# Nanobody Design Against a Nif11 Domain-Containing Protein

The target is a bacterial Nif11 domain-containing protein, and the binder is a nanobody; both are numbered sequentially.

Target sequence: MDIKAKIEELVKKAQTDKNFAANFAANPIKAIKDAMGINLPDDQLNAIVAGVKTKLNLDKASGLLGSAAKKLF

Starting nanobody sequence: QVQLVESGGGLVQAGGSLRLSCAASGSISSFYVIGWYRQAPGKQRELVAAIIYSDYILYADSVKGRFTLSRDNAKNTVYLQMNSLKPEDTAVYYCNVQNYGEYWGQGTQVTVSS

Predicted starting complex, target first:
Amino acid sequence: MDIKAKIEELVKKAQTDKNFAANFAANPIKAIKDAMGINLPDDQLNAIVAGVKTKLNLDKASGLLGSAAKKLF
Amino acid sequence: QVQLVESGGGLVQAGGSLRLSCAASGSISSFYVIGWYRQAPGKQRELVAAIIYSDYILYADSVKGRFTLSRDNAKNTVYLQMNSLKPEDTAVYYCNVQNYGEYWGQGTQVTVSS
């Protein structure tokens, strides 16, 4: 599993899809499972959640995030 | 459970360089995120740079090309090389690592005078 590639994909989705961004803010594990259509071990899911939150925080600092994604921080 | 100690901060003139170090009391190779945040007085804490899942490195736009994040897993230490420093880089810099939990250092002050 290329966790880095999945993080990039989900970050882009959160930046362009406000429904996904809202769902991720409310329940990140469920949002990822729904978006990816697969069931991953908890370790991998938690790594993806942490990576997405971290990268979105950098994008918030740069001013690229929508309002729903900003609530993640 | 994990303690993080930052060092290397100080007072430096604009255009100067500093190297921050973050020593961890335990292994950092198991953390999904390893990085640096900063907070200036009266501002929100912001992410500066992070290593995600061992080898994907992110930088805030404001520091790209000037700051370099690296690590030494054998020494459980994370480094932030800061070049071409500007007064707006003045802040307390915090080391941060994340896995199932999130751990922070106490911070090291960086002051850049013009």

Every structure described here is a model, and the effects on binding are computed estimates that no experiment has yet tested.

## 1. Tyr56Asn

It was through Tyr56Asn that the nanobody was modified, and its predicted affinity for the target fell. Tyr56, in CDR2, had packed against the target's Lys4 and Glu8 and formed a hydrogen bond with Glu8. The model did not place the variant reliably, so its new contacts are unknown. Asparagine is smaller and has no aromatic ring, and so probably covered less of this charged patch. The starting design remained the current lead.

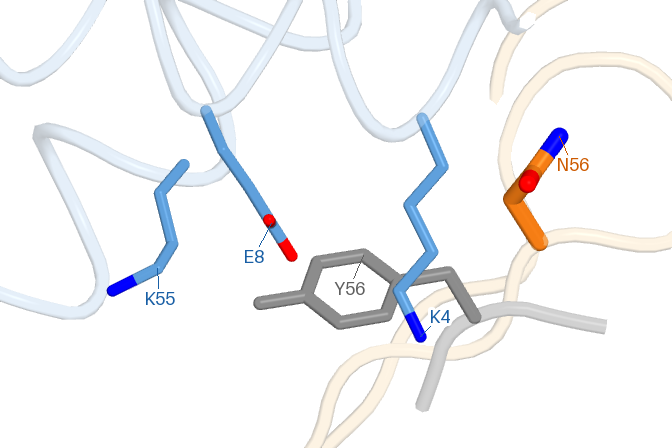
Close-up of Tyr56Asn with the target's Lys4, Glu8 and Lys55; the old side chain is gray, the new one orange and the target's residues blue. The close-ups each come from a single predicted structure, whose polar contacts are dashed; some don't hold up in repeat predictions, and the text doesn't count them.

## 2. Ile52Ser/Tyr59Leu/Gln98Asp

Affinity after Ile52Ser/Tyr59Leu/Gln98Asp was predicted to stand below that of the current lead. In CDR2, Ile52 had packed on the target's Gly51 and Thr54, while Tyr59 made only slight contact with the target's Leu58. Gln98, in CDR3, lightly touched the target's Ala50. No dependable position emerged for the variant. The loss of the greasy Ile52 side chain may have contributed, but the three mutations were not separated. None was kept.

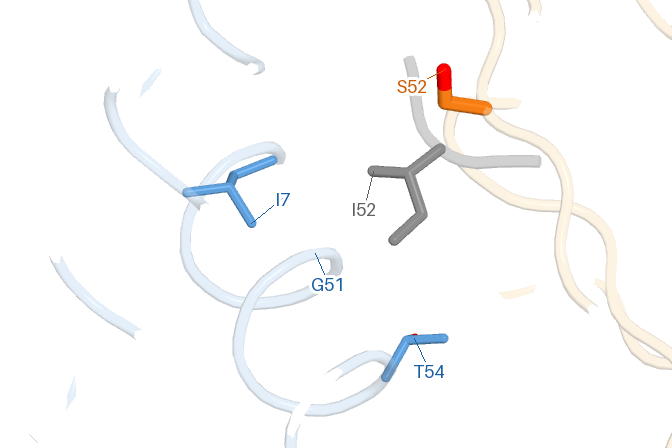
Close-up of Ile52Ser, the variant laid onto the earlier design's pose, with the target's Ile7, Gly51 and Thr54.

## 3. Leu58Phe

Once Leu58Phe was in the sequence, affinity was predicted to be lower. The binder's Leu58, in CDR2, had packed on the target's Lys55 and Leu58. Phenylalanine is also hydrophobic, so lost greasiness does not account for the result; its larger ring may simply have fitted less well. The modeled position was too uncertain to show this, and the current lead was unchanged.

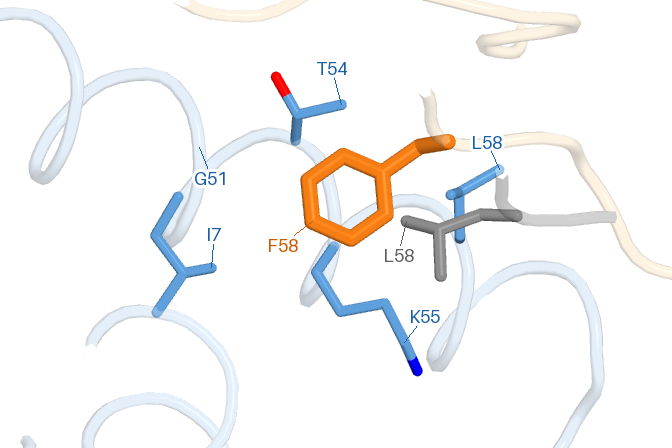
Close-up of Leu58Phe with the target's Ile7, Gly51, Thr54, Lys55 and Leu58.

## 4. Tyr100Gly

Here is the call for Tyr100Gly: binding was predicted to be up. Tyr100, in CDR3, had only grazed the target's Asp43 and Asn46, and Gly100 made no steady contact at all. Elsewhere, the binder's Tyr53 gained packing on the target's Gln44. The bulky ring may have hindered the interface more than it helped, although the contacts do not prove it. Gly100 was carried forward in the new current lead.

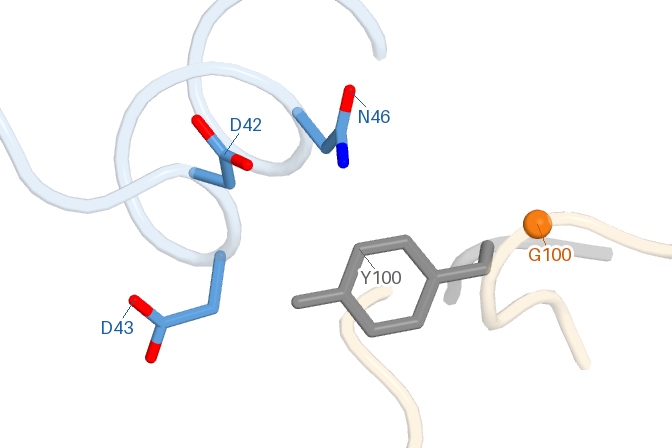
Close-up of Tyr100Gly with the target's Asp42, Asp43 and Asn46.

## 5. Leu58Glu

Note: Leu58Glu was expected to weaken the complex with the target. In the current lead, the binder's Leu58 packed on the target's Thr54, Lys55 and Leu58. Glu58 kept the last two but lost Thr54, and no salt bridge with Lys55 appeared. Val33 and Leu47 of the binder gained packing, while Tyr53 lost Gln44 and Asp61 lost its hydrogen bond to Ser62. A charged group was probably a poor match for the target's greasy Leu58. The mutation was dropped.

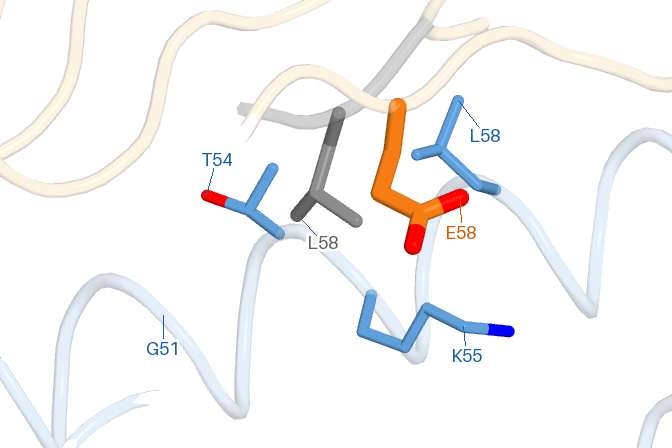
Close-up of Leu58Glu with the target's Gly51, Thr54, Lys55 and Leu58.

## 6. Tyr32Trp/Ile52Val/Leu58Lys

It was through Tyr32Trp/Ile52Val/Leu58Lys that the binder was modified next, and its predicted affinity for the target fell a long way. Tyr32, in CDR1, had packed on the target's Asn46, Ala47 and Ala50; Ile52 had packed on Gly51, and Leu58 on Thr54, Lys55 and Leu58. The variant's position could not be trusted. Lysine at 58 would have put a positive charge near the target's Lys55, a plausible source of repulsion, but the step does not show which mutation did the damage. All three were set aside.

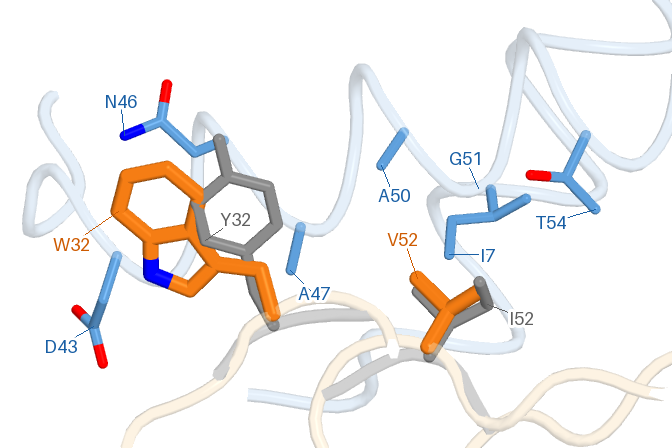
Close-up of Tyr32Trp and Ile52Val, the variant laid onto the earlier design's pose, with the target's Ile7, Asp43, Asn46, Ala47, Ala50, Gly51 and Thr54.

## 7. Tyr56Asp

Affinity after Tyr56Asp was predicted to stand about level with that of the current lead. Tyr56 had packed on the target's Lys4, Ile7 and Glu8. Asp56 kept only Lys4, but formed a salt bridge with it. The binder also shifted on the target: Tyr32 gained a hydrogen bond to the backbone of Asp43 and Val33 gained packing, while contacts from Tyr53, Leu58 and Asp61 were lost. The new charge pairing may have offset the lost packing. Tyr56 was retained.

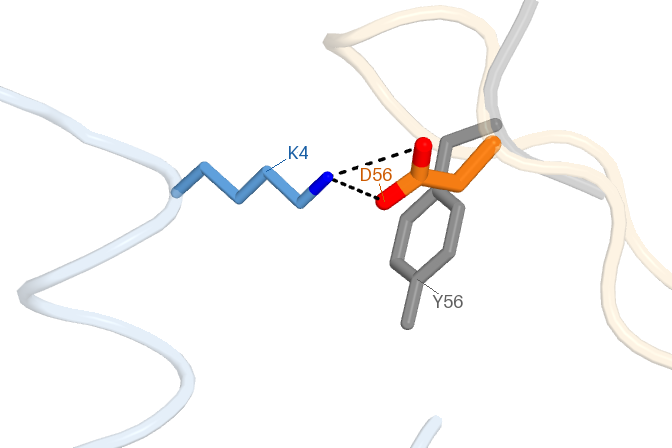
Close-up of Tyr56Asp, the old binder laid onto the new pose, with the target's Lys4.

## 8. Ile52Asn

Once Ile52Asn was in the sequence, affinity was predicted to be far lower. Ile52 had packed on the target's Gly51, and the model gave no reliable placement for its replacement. Here the position was tested alone. The likely reason is that a polar side chain took the place of a hydrophobic one. Ile52 stayed in the current lead.

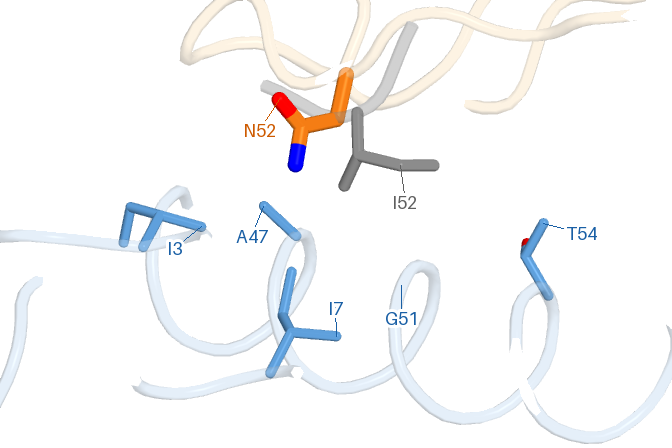
Close-up of Ile52Asn, the variant laid onto the earlier design's pose, with the target's Ile3, Ile7, Ala47, Gly51 and Thr54.

## 9. Tyr53Arg

Here is the call for Tyr53Arg: binding was predicted to be up. Tyr53, in CDR2, had packed on the target's Ile3, Asp43, Gln44 and Ala47, with a hydrogen bond to Asp43. Arg53 gave up part of that packing, kept Ala47 and formed a salt bridge with Asp43. Tyr32 and Val33 of the binder gained contacts with Asp43 and Ala50, while Leu58 lost Thr54. The pairing of opposite charges probably helped. Arg53 joined Gly100 in the current lead.

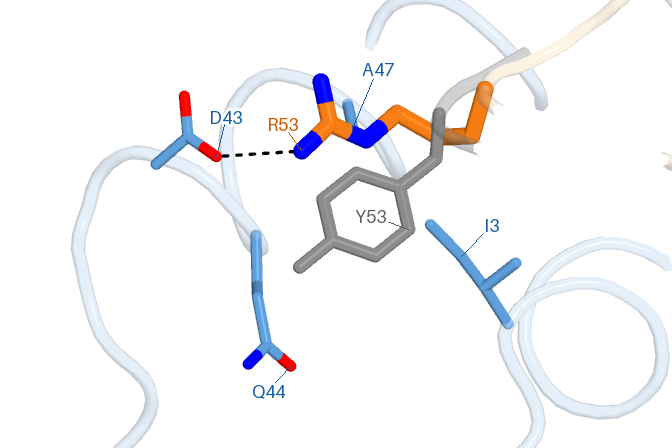
Close-up of Tyr53Arg with the target's Ile3, Asp43, Gln44 and Ala47.

## 10. Tyr56Leu

Note: Tyr56Leu was expected to weaken the complex with the target greatly. Tyr56 had packed on the target's Lys4, Ile7 and Glu8 and held a hydrogen bond to Glu8. Leu56 kept Lys4 and Ile7 but lost Glu8 altogether, and the binder's Arg53 lost its packing on Ala47. Leucine's side chain can neither hydrogen-bond nor carry a charge, which probably left it poorly suited to this spot. The mutation was rejected.

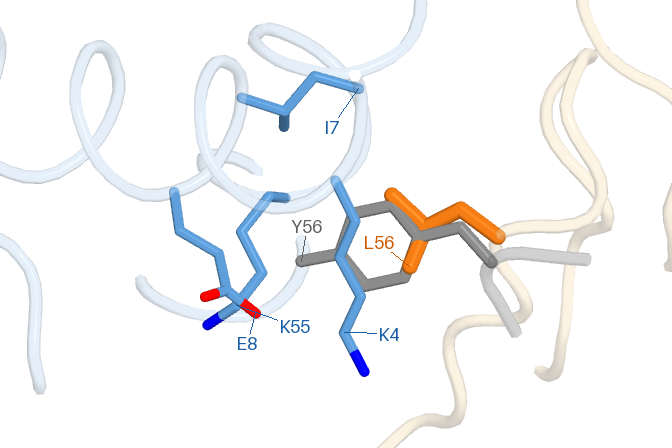
Close-up of Tyr56Leu with the target's Lys4, Ile7, Glu8 and Lys55.

## 11. Ala50Val

It was through Ala50Val that the binder was modified, and its predicted affinity for the target fell. The binder's Ala50, in CDR2, made slight contact with the target's Thr54, and Val50 did no more. Meanwhile, the binder's Val33 lost its packing on the target's Ala50. The extra bulk may have disturbed its surroundings without earning a contact of its own. Ala50 was kept.

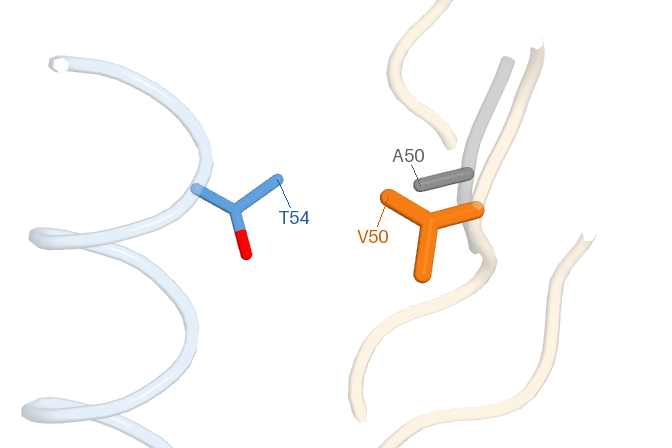
Close-up of Ala50Val with the target's Thr54.

## 12. Ala50His

Affinity after Ala50His was predicted to stand below that of the current lead. His50 packed on the target's Thr54 and formed a hydrogen bond with it, and Leu47, Ile52 and Leu58 of the binder also gained contacts. Against this, Tyr32 lost Asp43, Val33 lost Ala50 and Tyr56 lost its packing on Glu8. The larger side chain may have cost more around it than it gained. Ala50 again stayed in place.

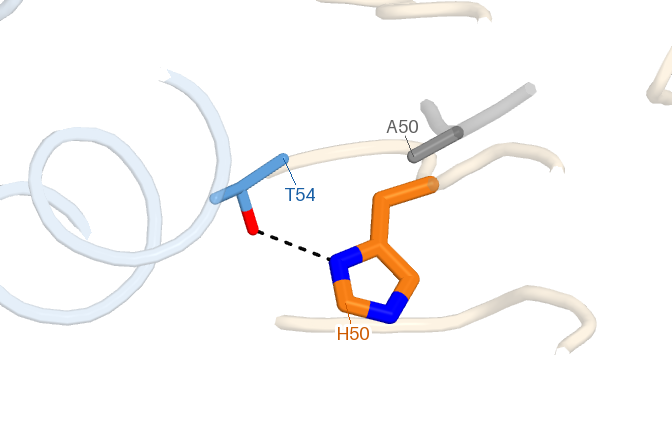
Close-up of Ala50His with the target's Thr54.

## 13. Val33Tyr/Arg53Tyr/Gln98Lys

Once Val33Tyr/Arg53Tyr/Gln98Lys was in the sequence, affinity was predicted to be higher. Tyr33, in CDR1, still packed on the target's Ala50. Tyr53 traded the salt bridge with Asp43 for packing on Ile3 and Gln44, and kept Ala47. Lys98 lost the packing Gln98 had made on Ala50. Elsewhere, Ile52 gained Ala47, while Leu58 exchanged the target's Leu58 for Thr54. Broader aromatic packing may have helped, but no single mutation can take the credit. All three entered the current lead, with Gly100 retained.

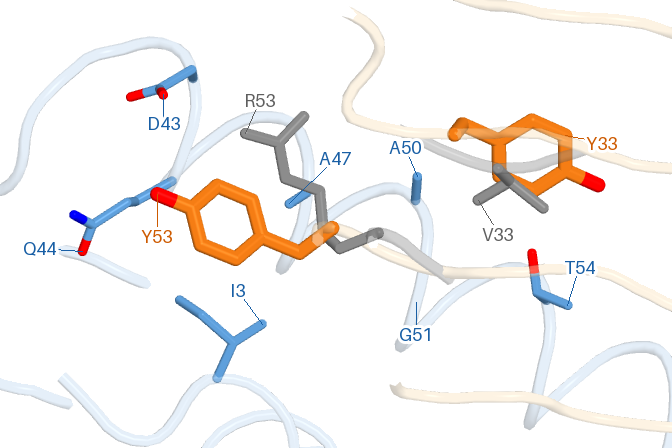
Close-up of Arg53Tyr and Val33Tyr with the target's Ile3, Asp43, Gln44, Ala47, Ala50, Gly51 and Thr54.

## 14. Ala50Val

Here is the call for Ala50Val, now made beside Tyr33, Tyr53 and Lys98: binding was predicted to be roughly flat. Val50 again touched the target's Thr54 only slightly, as Ala50 had. This time the binder's Tyr53 gained a hydrogen bond to Gln44, and no contact was lost. The added bulk was apparently better tolerated in these surroundings. The current lead kept Ala50.

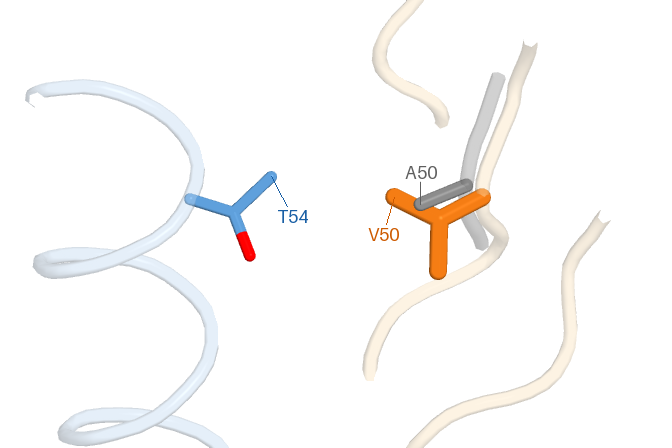
Close-up of Ala50Val with the target's Thr54.

## 15. Ser54Glu

Note: Ser54Glu was expected to leave the complex with the target more or less unchanged. Neither Ser54, in CDR2, nor Glu54 made steady contact with the target. With no partner in reach, the added negative charge probably had little to act on. Ser54 was retained.

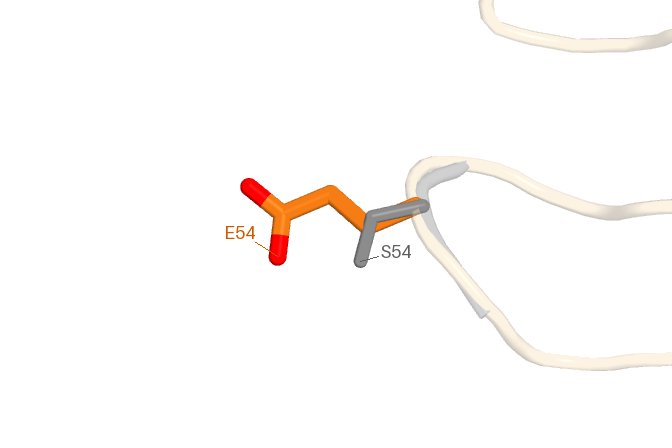
Close-up of Ser54Glu, with no target residue close enough to be drawn.

## 16. Ile52Leu/Tyr53Val/Tyr59Met

It was through Ile52Leu/Tyr53Val/Tyr59Met that the binder was modified, and its predicted affinity for the target fell a long way. Ile52 had packed on the target's Ile7, Ala47 and Gly51; Leu52 only skimmed them. Val53 kept Ala47 but lost Ile3 and Gln44, as might be expected of a smaller side chain without a ring. Met59 matched Tyr59's slight contact with Leu58. Tyr56 and Leu58 of the binder also lost packing, on Glu8 and Lys55. The three effects cannot be separated, and none of the mutations was kept.

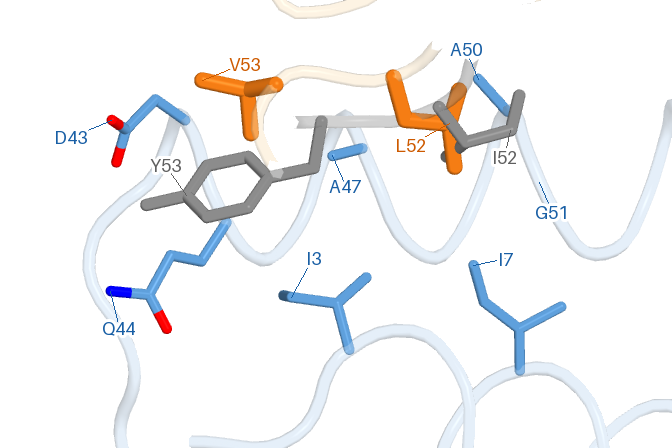
Close-up of Ile52Leu and Tyr53Val with the target's Ile3, Ile7, Asp43, Gln44, Ala47, Ala50 and Gly51.

## 17. Tyr32Pro/Tyr33Thr/Tyr56Val

Affinity after Tyr32Pro/Tyr33Thr/Tyr56Val was predicted to stand far below that of the current lead. Tyr32 had packed on the target's Asn46, Ala47 and Ala50, and Tyr33 on Ala50. Tyr56 had packed on Lys4, Ile7 and Glu8, with a hydrogen bond to Glu8. No credible position was found for the variant. Losing three aromatic side chains at once probably stripped away much of the interface, though their shares are unknown. The mutations were discarded.

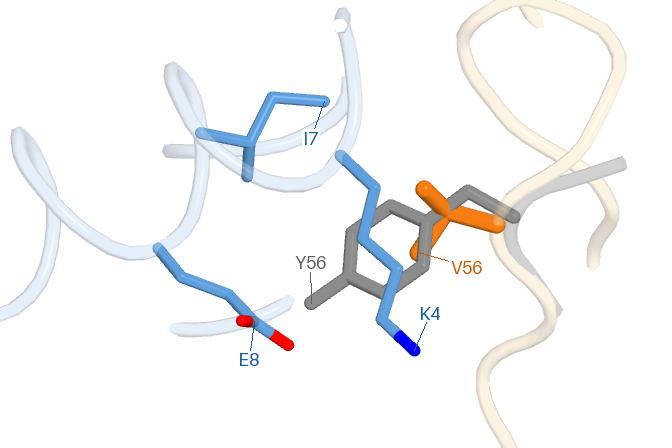
Close-up of Tyr56Val, the variant laid onto the earlier design's pose, with the target's Lys4, Ile7 and Glu8.

## The Final Design

The best design overall was the lead from step 13, which differs from the start by Val33Tyr, Gln98Lys and Tyr100Gly. It was predicted to bind far better than the starting nanobody, with moderate confidence in its modeled interface.

Final nanobody sequence: QVQLVESGGGLVQAGGSLRLSCAASGSISSFYYIGWYRQAPGKQRELVAAIIYSDYILYADSVKGRFTLSRDNAKNTVYLQMNSLKPEDTAVYYCNVKNGGEYWGQGTQVTVSS

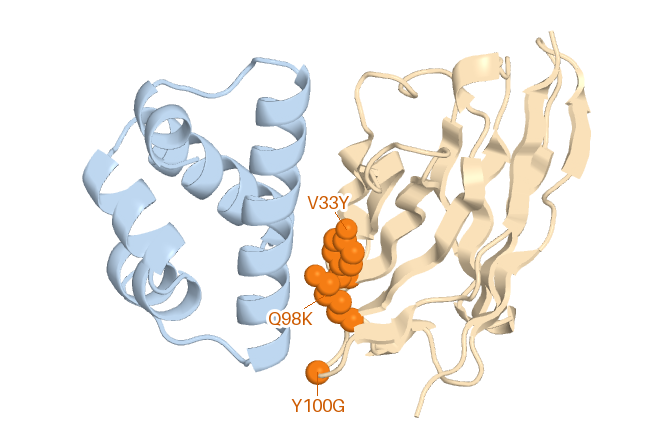
The whole final complex, target pale blue and binder pale orange, with the side chains that differ from the start as orange spheres.

## What This Target Wants from a Binder

The predictions favor a binder that covers the target's small, greasy surface around Ile7, Ala47, Ala50 and Gly51 and also answers the charged residues beside it.

At position 56, they favor tyrosine, which packs on Lys4, Ile7 and Glu8 and hydrogen-bonds to Glu8. Aspartate held level, with a salt bridge to Lys4, whereas asparagine and leucine lowered predicted affinity. At 52, isoleucine is favored: asparagine alone was very costly, and serine, valine and leucine appeared only in groups that lost. At 58, leucine outperformed both phenylalanine and glutamate; lysine was tested only in company.

Position 53 is less settled. Arginine improved on tyrosine in one setting, yet tyrosine returned as part of a better trio. Tyrosines at 32 and 33 pack well in the final model, but neither was tested alone, and the value of Lys98 is equally unresolved.

Small residues are favored at 50, where histidine lost despite a new hydrogen bond and valine ranged from worse to neutral, and at 100, where glycine beat tyrosine. Position 54 appears to lie outside the interface. Above all, the predictions advise against polar replacements for Ile52, a purely greasy side chain at 56, and judging a mutation by its own new contacts while neglecting those lost around it.